# Reshaping a nanobody interface with an ester cyclase

The target, an ester cyclase from Dyadobacter: MNNMAMLKAHHAESQSNPDVDLVVKYLDRVWNQKRFAELSVYLDDDYIDHSMPHVSVRNKDGLLLYLHELTRTVSHTTEIVGLTTLGELVICHIRISVSAVCMTDEVSGRAEVFYGYRTFRMCNGKIAEHWEII

The starting nanobody, with residues numbered sequentially: QVKLQQSGGGLVQPGGSLRLSCAASESLLNFKTGGWYRQAPGNQRELVATIEYMGFPFYADSVKGRFTISRDNAKNTVYLQMNNLEPGDTAVYYCNLRRNKGIGKSDEYWGQGTQVTVSS

The predicted pose of the binder on its target:
Amino acid sequence: MNNMAMLKAHHAESQSNPDVDLVVKYLDRVWNQKRFAELSVYLDDDYIDHSMPHVSVRNKDGLLLYLHELTRTVSHTTEIVGLTTLGELVICHIRISVSAVCMTDEVSGRAEVFYGYRTFRMCNGKIAEHWEII
Amino acid sequence: QVKLQQSGGGLVQPGGSLRLSCAASESLLNFKTGGWYRQAPGNQRELVATIEYMGFPFYADSVKGRFTISRDNAKNTVYLQMNNLEPGDTAVYYCNLRRNKGIGKSDEYWGQGTQVTVSS
């Protein structure tokens, strides 16, 4: 499945936009595929994540801890269902599927679905800031 | 209108345990973050713990290892299990649910408060 197929439901002018391409790839490779070693390919060194619960974890290290913990406790998949840009911002309308992971039962519950937005501020070809509206 | 009904709390000896509950009038899936705050007489309200929609918990340093936040989405209830209680934990505990409305915009809903007293 390629980035152009995923972008069919997105804004028409998103083709060939390197900031959009980077955000789409970031959500797929790091969040969905758990390629955490690639984090610094996408995120600026001074990355700020406003979606984190406390100022002490609003940085790359805090995000990495969060993502590792999610792998231990849930199965999750993020789908981009719409995308637009505004200046330096890439705004993703997302659908997140989340299921609990259980050691003794493969089916521990129904998948829960959340709709919301992840907004990324781009700077020098990398993601500098992130906001999440769920 | 979202309503939060708290229960639990009371008087306990040092080293004891209590479990606080916060039942919401609508689905917890409508909220990004649930949390517990506390306020002792003469102090400002302080964060105790939060749990976000994917289940990631966050704790104030003063309660790490002793308190556990959890939720039950089927019962629309957020819990705070408080173990090894100390006199310094004496406070009114408030539950909080937060829902985003936009970047930098959120609605907050608060429970009525539950007294916890740790006294020998």

All structures and binding outcomes here come from computation rather than measurement.

## CDR2 and its neighbouring loops

Design 1 puts L29N+Y53R+F56L into the starting nanobody, and the modelled interface deteriorates sharply. Originally, binder Leu29 rests against target Glu112 and Phe114, and binder Phe56 against target Tyr66 and Glu69. Binder Tyr53 lies among target Ile96, Phe114 and Ile134 and hydrogen-bonds to Glu132. The new sequence has no reliable placement, so the loss cannot be traced to one replacement. The starting nanobody remains the template, meaning the best design so far, on which the next is built.

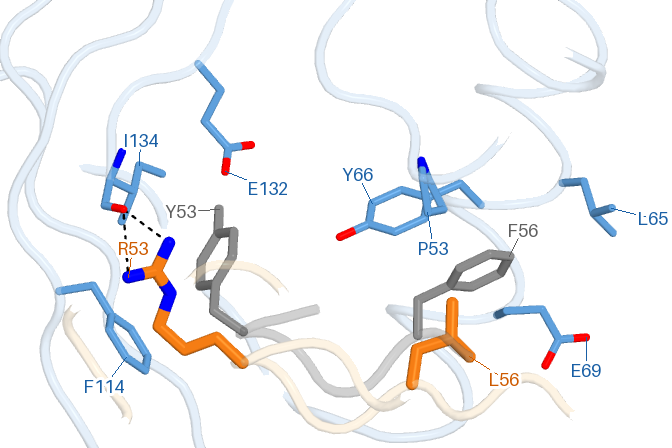
Y53R and F56L near target Tyr66, Glu69, Phe114 and Glu132, with old side chains gray, new ones orange and target residues blue. In every panel, a dashed line is a polar contact in that particular model; the text counts only contacts that most of the models share.

With Y53W+N100L, design 2 also brings a large deterioration in the modelled interface. Tryptophan is bulkier than binder Tyr53 and lacks its hydroxyl, while leucine cannot form the side-chain hydrogen bonds available to binder Asn100, which bonds to the backbone of target Glu132. Either could matter, but no dependable pose emerges, and both are dropped.

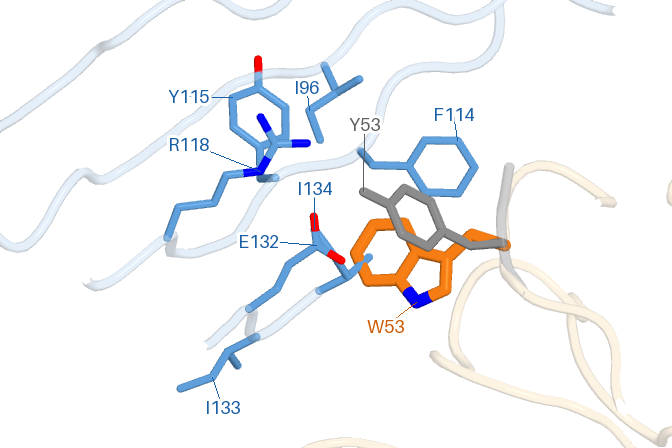
Y53W, laid onto the template's pose, among target Ile96, Phe114, Glu132 and Ile134.

## The edges of the binding site

Design 3 carries K32H+F58W, and the modelled interface improves greatly. Binder Lys32 forms a salt bridge with target Glu132. His32 gives that up but hydrogen-bonds to the same residue and sets its ring against target Ser51 and Ile134. Binder Trp58 keeps the phenylalanine's contacts with target Pro53 and His54 and extends to Val57, while binder Thr50 now meets target Pro53. Broader ring contact plausibly explains the gain, though the share of each replacement is unknown. This design becomes the template.

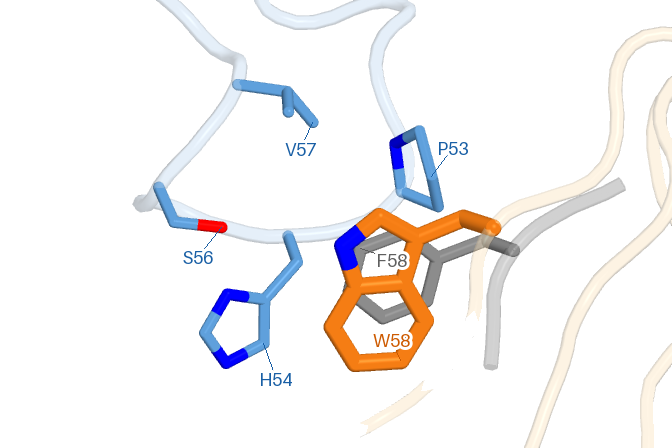
F58W beside target Pro53, His54, Ser56 and Val57.

F56Y, in design 4, leaves the modelled interface essentially unchanged. Binder Phe56 lies along the target helix at Leu65, Tyr66 and Glu69. Tyrosine keeps the latter two, and its hydroxyl finds no hydrogen-bond partner on the target, so it seems to add little. Phe56 stays.

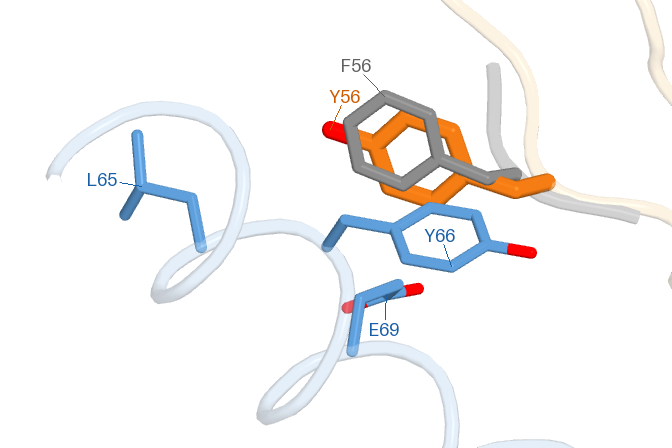
F56Y against target Leu65, Tyr66 and Glu69.

## The pocket around binder Tyr53

The modelled interface deteriorates severely in design 5, which combines E52G+Y53Q+I103G. In the template, binder Glu52 hydrogen-bonds to target Tyr66, binder Tyr53 bonds to target Arg118 as well as Glu132, and binder Ile103 leans on target Trp131. The glycines remove side chains outright and glutamine removes a ring, probably too much to lose together. No trustworthy pose results, and the design is discarded.

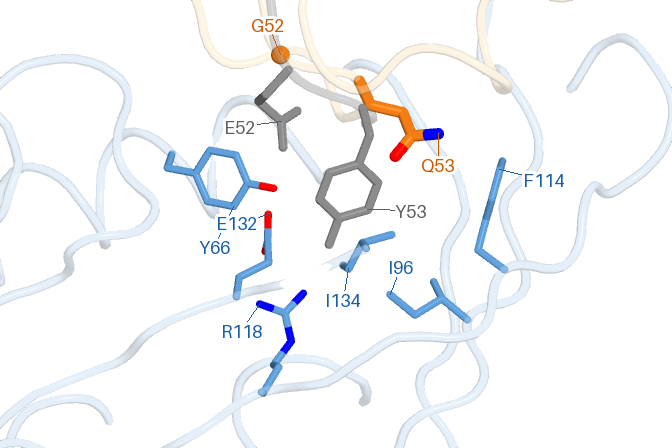
Y53Q and E52G near target Tyr66, Phe114, Arg118 and Glu132.

Design 6 tries L29P+Y53R+F56Y, and again the modelled interface deteriorates heavily, leaving no credible pose. Since F56Y is harmless alone, suspicion falls on the other replacements. Proline restricts the CDR1 backbone, and arginine brings a charge into the partly hydrophobic site of binder Tyr53. The template stands.

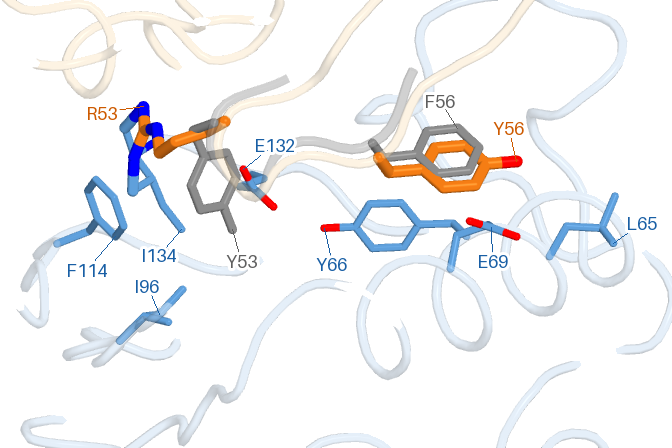
Y53R and F56Y near target Tyr66, Glu69, Phe114 and Glu132.

Design 7, L29P+Y53L+N100Y, produces another steep deterioration of the modelled interface. Binder Pro29 loses steady contact, and binder Leu53 retains only target Ile134, with none of the tyrosine's hydrogen bonds. Binder Tyr100 merely grazes the target, where asparagine bonded to its backbone. Binder Glu52 also loses target Tyr66 and sits near the like charge of target Glu132. The disruption is widespread, and none of these replacements is kept.

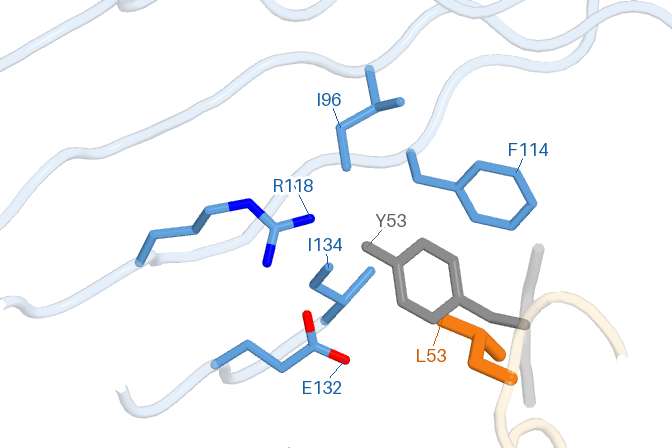
Y53L among target Ile96, Phe114, Arg118, Glu132 and Ile134.

Design 8 isolates Y53R, and the modelled interface deteriorates, though less than in designs 1 and 6. Binder Arg53 forms a salt bridge with target Glu132 and still touches Ile134. However, it gives up target Ile96, Phe114 and the hydrogen bond to Arg118, and binder Glu52 again approaches target Glu132. A charge pair apparently cannot make up for a ring that fits the hydrophobic surface and carries a well-placed hydroxyl. Tyr53 is retained.

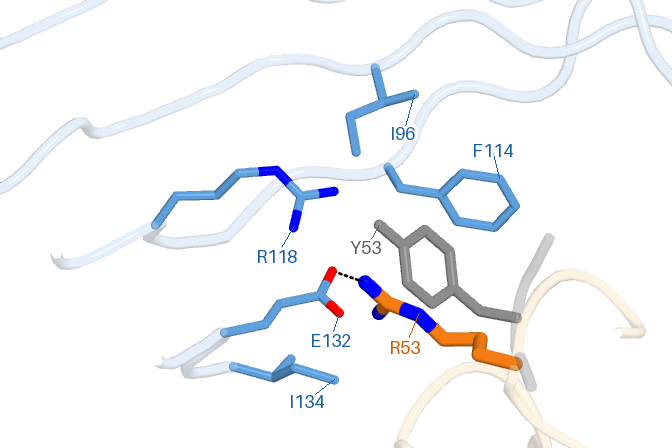
Y53R with target Ile96, Phe114, Arg118, Glu132 and Ile134.

## The surface around target His54 and Tyr66

Design 9 pairs E52L+W58Y, and the modelled interface holds about steady. Binder Leu52 still touches target Tyr66 but cannot hydrogen-bond to it. Binder Tyr58 covers the same target residues as tryptophan and adds hydrogen bonds to His54 and Ser56. The loss and gain may cancel, or both may be minor. The template is unchanged.

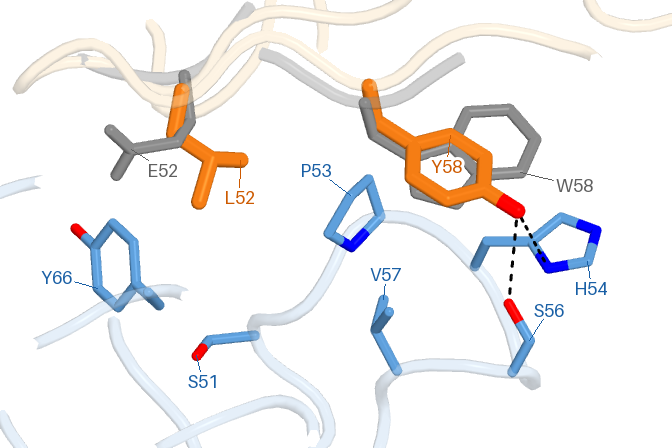
W58Y and E52L near target Pro53, His54, Ser56, Val57 and Tyr66.

Under T50L+E52F+W58A, in design 10, the modelled interface deteriorates substantially. Binder Leu50 and Phe52 both touch target Pro53, but the phenylalanine cannot keep the hydrogen bond to target Tyr66. Binder Ala58 has no stable contact with the target loop that tryptophan covered, and a new bond from binder Tyr37 to target His54 does not rescue the design. The missing ring at 58 is a likely cause, although it is not tested alone. All three replacements are rejected.

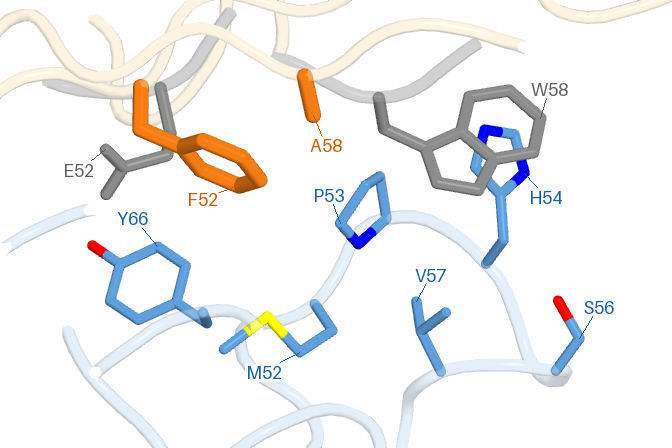
E52F and W58A near target Pro53, His54, Val57 and Tyr66.

Design 11 introduces L29S+M54L+G102A, and the modelled interface deteriorates by a wide margin. Binder Ser29 no longer holds target Glu112 and Phe114. Binder Leu54 keeps the methionine's contacts with target Leu70 and Val98, but trades His76 and Ile96 for Phe114. Binder Ala102 gains a backbone hydrogen bond to target Thr119. Elsewhere, binder Leu47 reaches target Pro53 and His54 while binder His32 leaves target Ile134, suggesting that the whole nanobody shifts. The design is set aside.

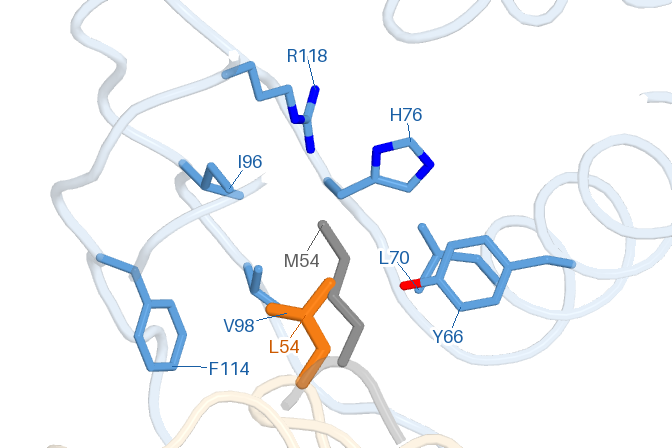
M54L among target Leu70, His76, Ile96, Val98 and Phe114.

Design 12 makes the single replacement E52D, and the modelled interface improves. Like glutamate, binder Asp52 touches and hydrogen-bonds to target Tyr66, and binder Met54 now reaches that tyrosine too. The shorter acid may let CDR2 settle more snugly, though such similar contacts only partly explain the gain. Asp52 enters the template.

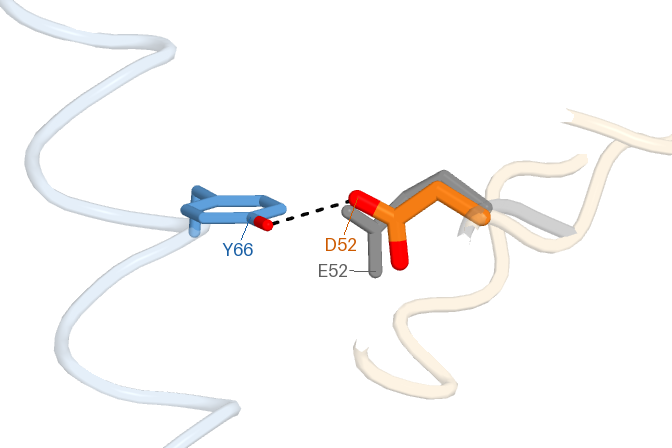
E52D beside target Tyr66.

## The target's strands and adjoining helix

L29F+Y53H+G104I makes up design 13, whose modelled interface deteriorates drastically. Histidine is shorter than binder Tyr53 and may fail to reach target Arg118 and Glu132. Phenylalanine enlarges binder position 29, and isoleucine adds bulk where binder Gly104 only brushes target Trp131. With no reliable pose, the cause stays open and the template is kept.

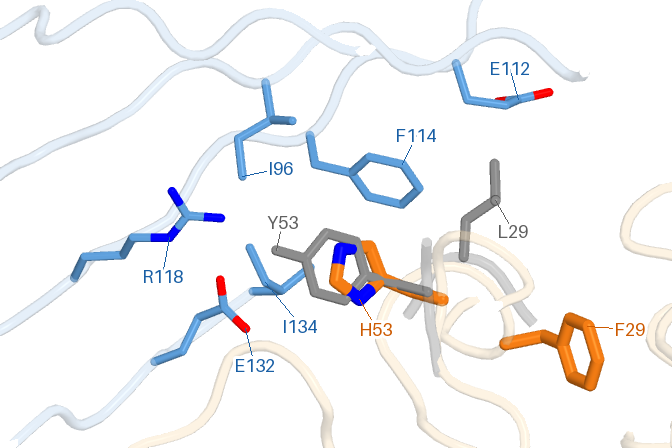
Y53H and L29F, laid onto the template's pose, near target Glu112, Phe114, Arg118 and Glu132.

For design 14, L29Y+M54L+F56N, the modelled interface shows no real change. Binder Tyr29 keeps the leucine's contacts and adds a hydrogen bond to target Glu112. Binder Asn56 stays on the target helix and bonds to the backbone of Leu70. Against this, binder Leu54 touches only target Leu70 and Phe114, and binder Tyr53 loses target Arg118. New polar contacts may offset the thinner hydrophobic contact. The design is not adopted, but it shows that M54L can be tolerated.

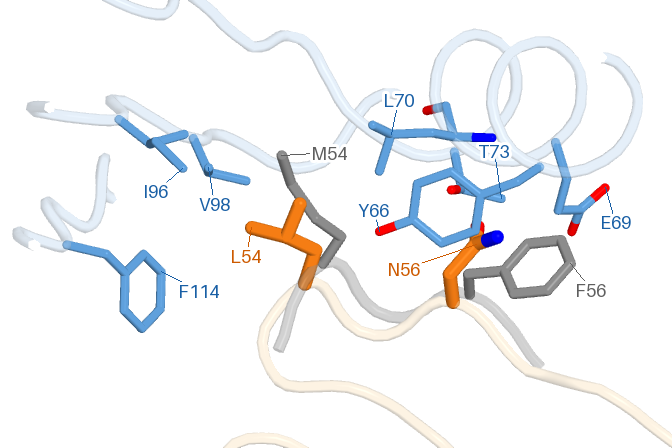
M54L and F56N near target Tyr66, Glu69, Leu70 and Phe114.

G102F alone, in design 15, makes the modelled interface deteriorate badly. Binder Gly102 scarcely meets target Ile133, whereas phenylalanine nestles against Ile91, Tyr117 and Ile133 and makes a backbone hydrogen bond to Thr119. Yet binder Leu29 loses target Phe114, binder His32 loses target Ile134, and binder Leu47 moves onto target Pro53 and His54. The shift resembles that seen with Ala102 in design 11, suggesting that a side chain here gains local contact at the expense of the overall fit. Gly102 stays.

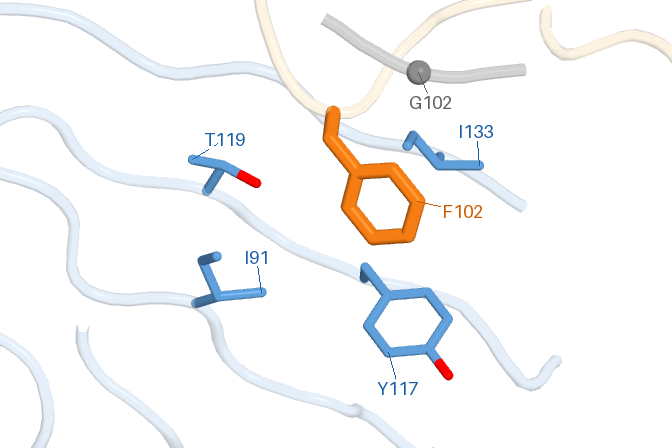
G102F against target Ile91, Tyr117, Thr119 and Ile133.

Design 16 combines L29H+G34A+P57T, and the modelled interface improves. Binder His29 preserves the leucine's contacts with target Glu112 and Phe114 and adds hydrogen bonds to Glu112 and the backbone of Val113. Binder Trp58 also gains a bond to target Ser56. Binder Ala34 and Thr57 make no lasting target contact. His29 offers the most direct explanation, but the other two could help by shaping the loops. All three are carried forward.

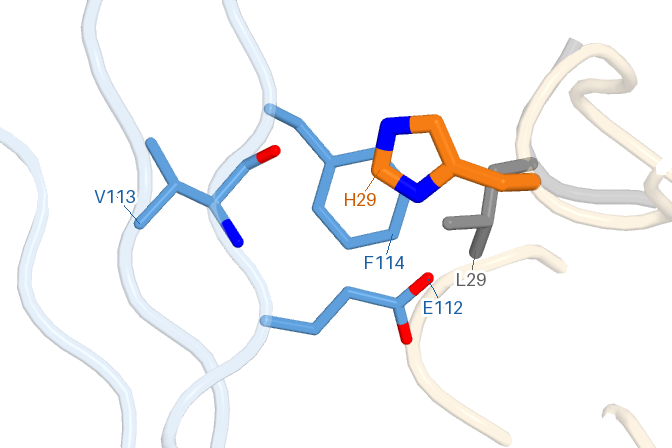
L29H beside target Glu112, Val113 and Phe114.

## The whole interface

Design 16 is the best overall, carrying L29H+K32H+G34A+E52D+P57T+F58W. Its interface is predicted with confidence and is greatly improved over the start.

Its sequence: QVKLQQSGGGLVQPGGSLRLSCAASESLHNFHTAGWYRQAPGNQRELVATIDYMGFTWYADSVKGRFTISRDNAKNTVYLQMNNLEPGDTAVYYCNLRRNKGIGKSDEYWGQGTQVTVSS

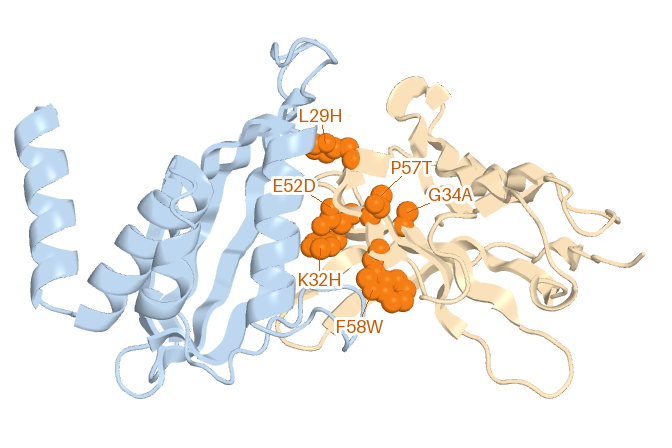
The final complex, with the target pale blue, the binder pale orange and side chains that differ from the start as orange spheres.

The predictions favor an interface centred on binder Tyr53, with its ring against target Ile96, Phe114 and Ile134 and hydrogen bonds to Arg118 and Glu132. Every design that replaces it fares worse, although only arginine is tested alone. Beside it, the models prefer a short acid at binder position 52 for target Tyr66, and a large aromatic residue at 58 over target Pro53, His54 and Val57.

In CDR1, the favored designs have histidines at 29 and 32, combining ring contact with hydrogen bonds to target Glu112 and Glu132 respectively, though neither is tested in isolation. Binder Met54 and Phe56 cover the target helix and nearby strands and appear more tolerant of change. In CDR3, Asn100 bonds to the target backbone and Ile103 meets target Trp131.

The predictions argue against trading Tyr53 for a salt bridge or adding bulk at Gly102 and, less directly, against stripping the ring from 58 or placing proline or a small polar residue at 29. On this target, a new contact is expected to help only if the rest of the interface stays seated.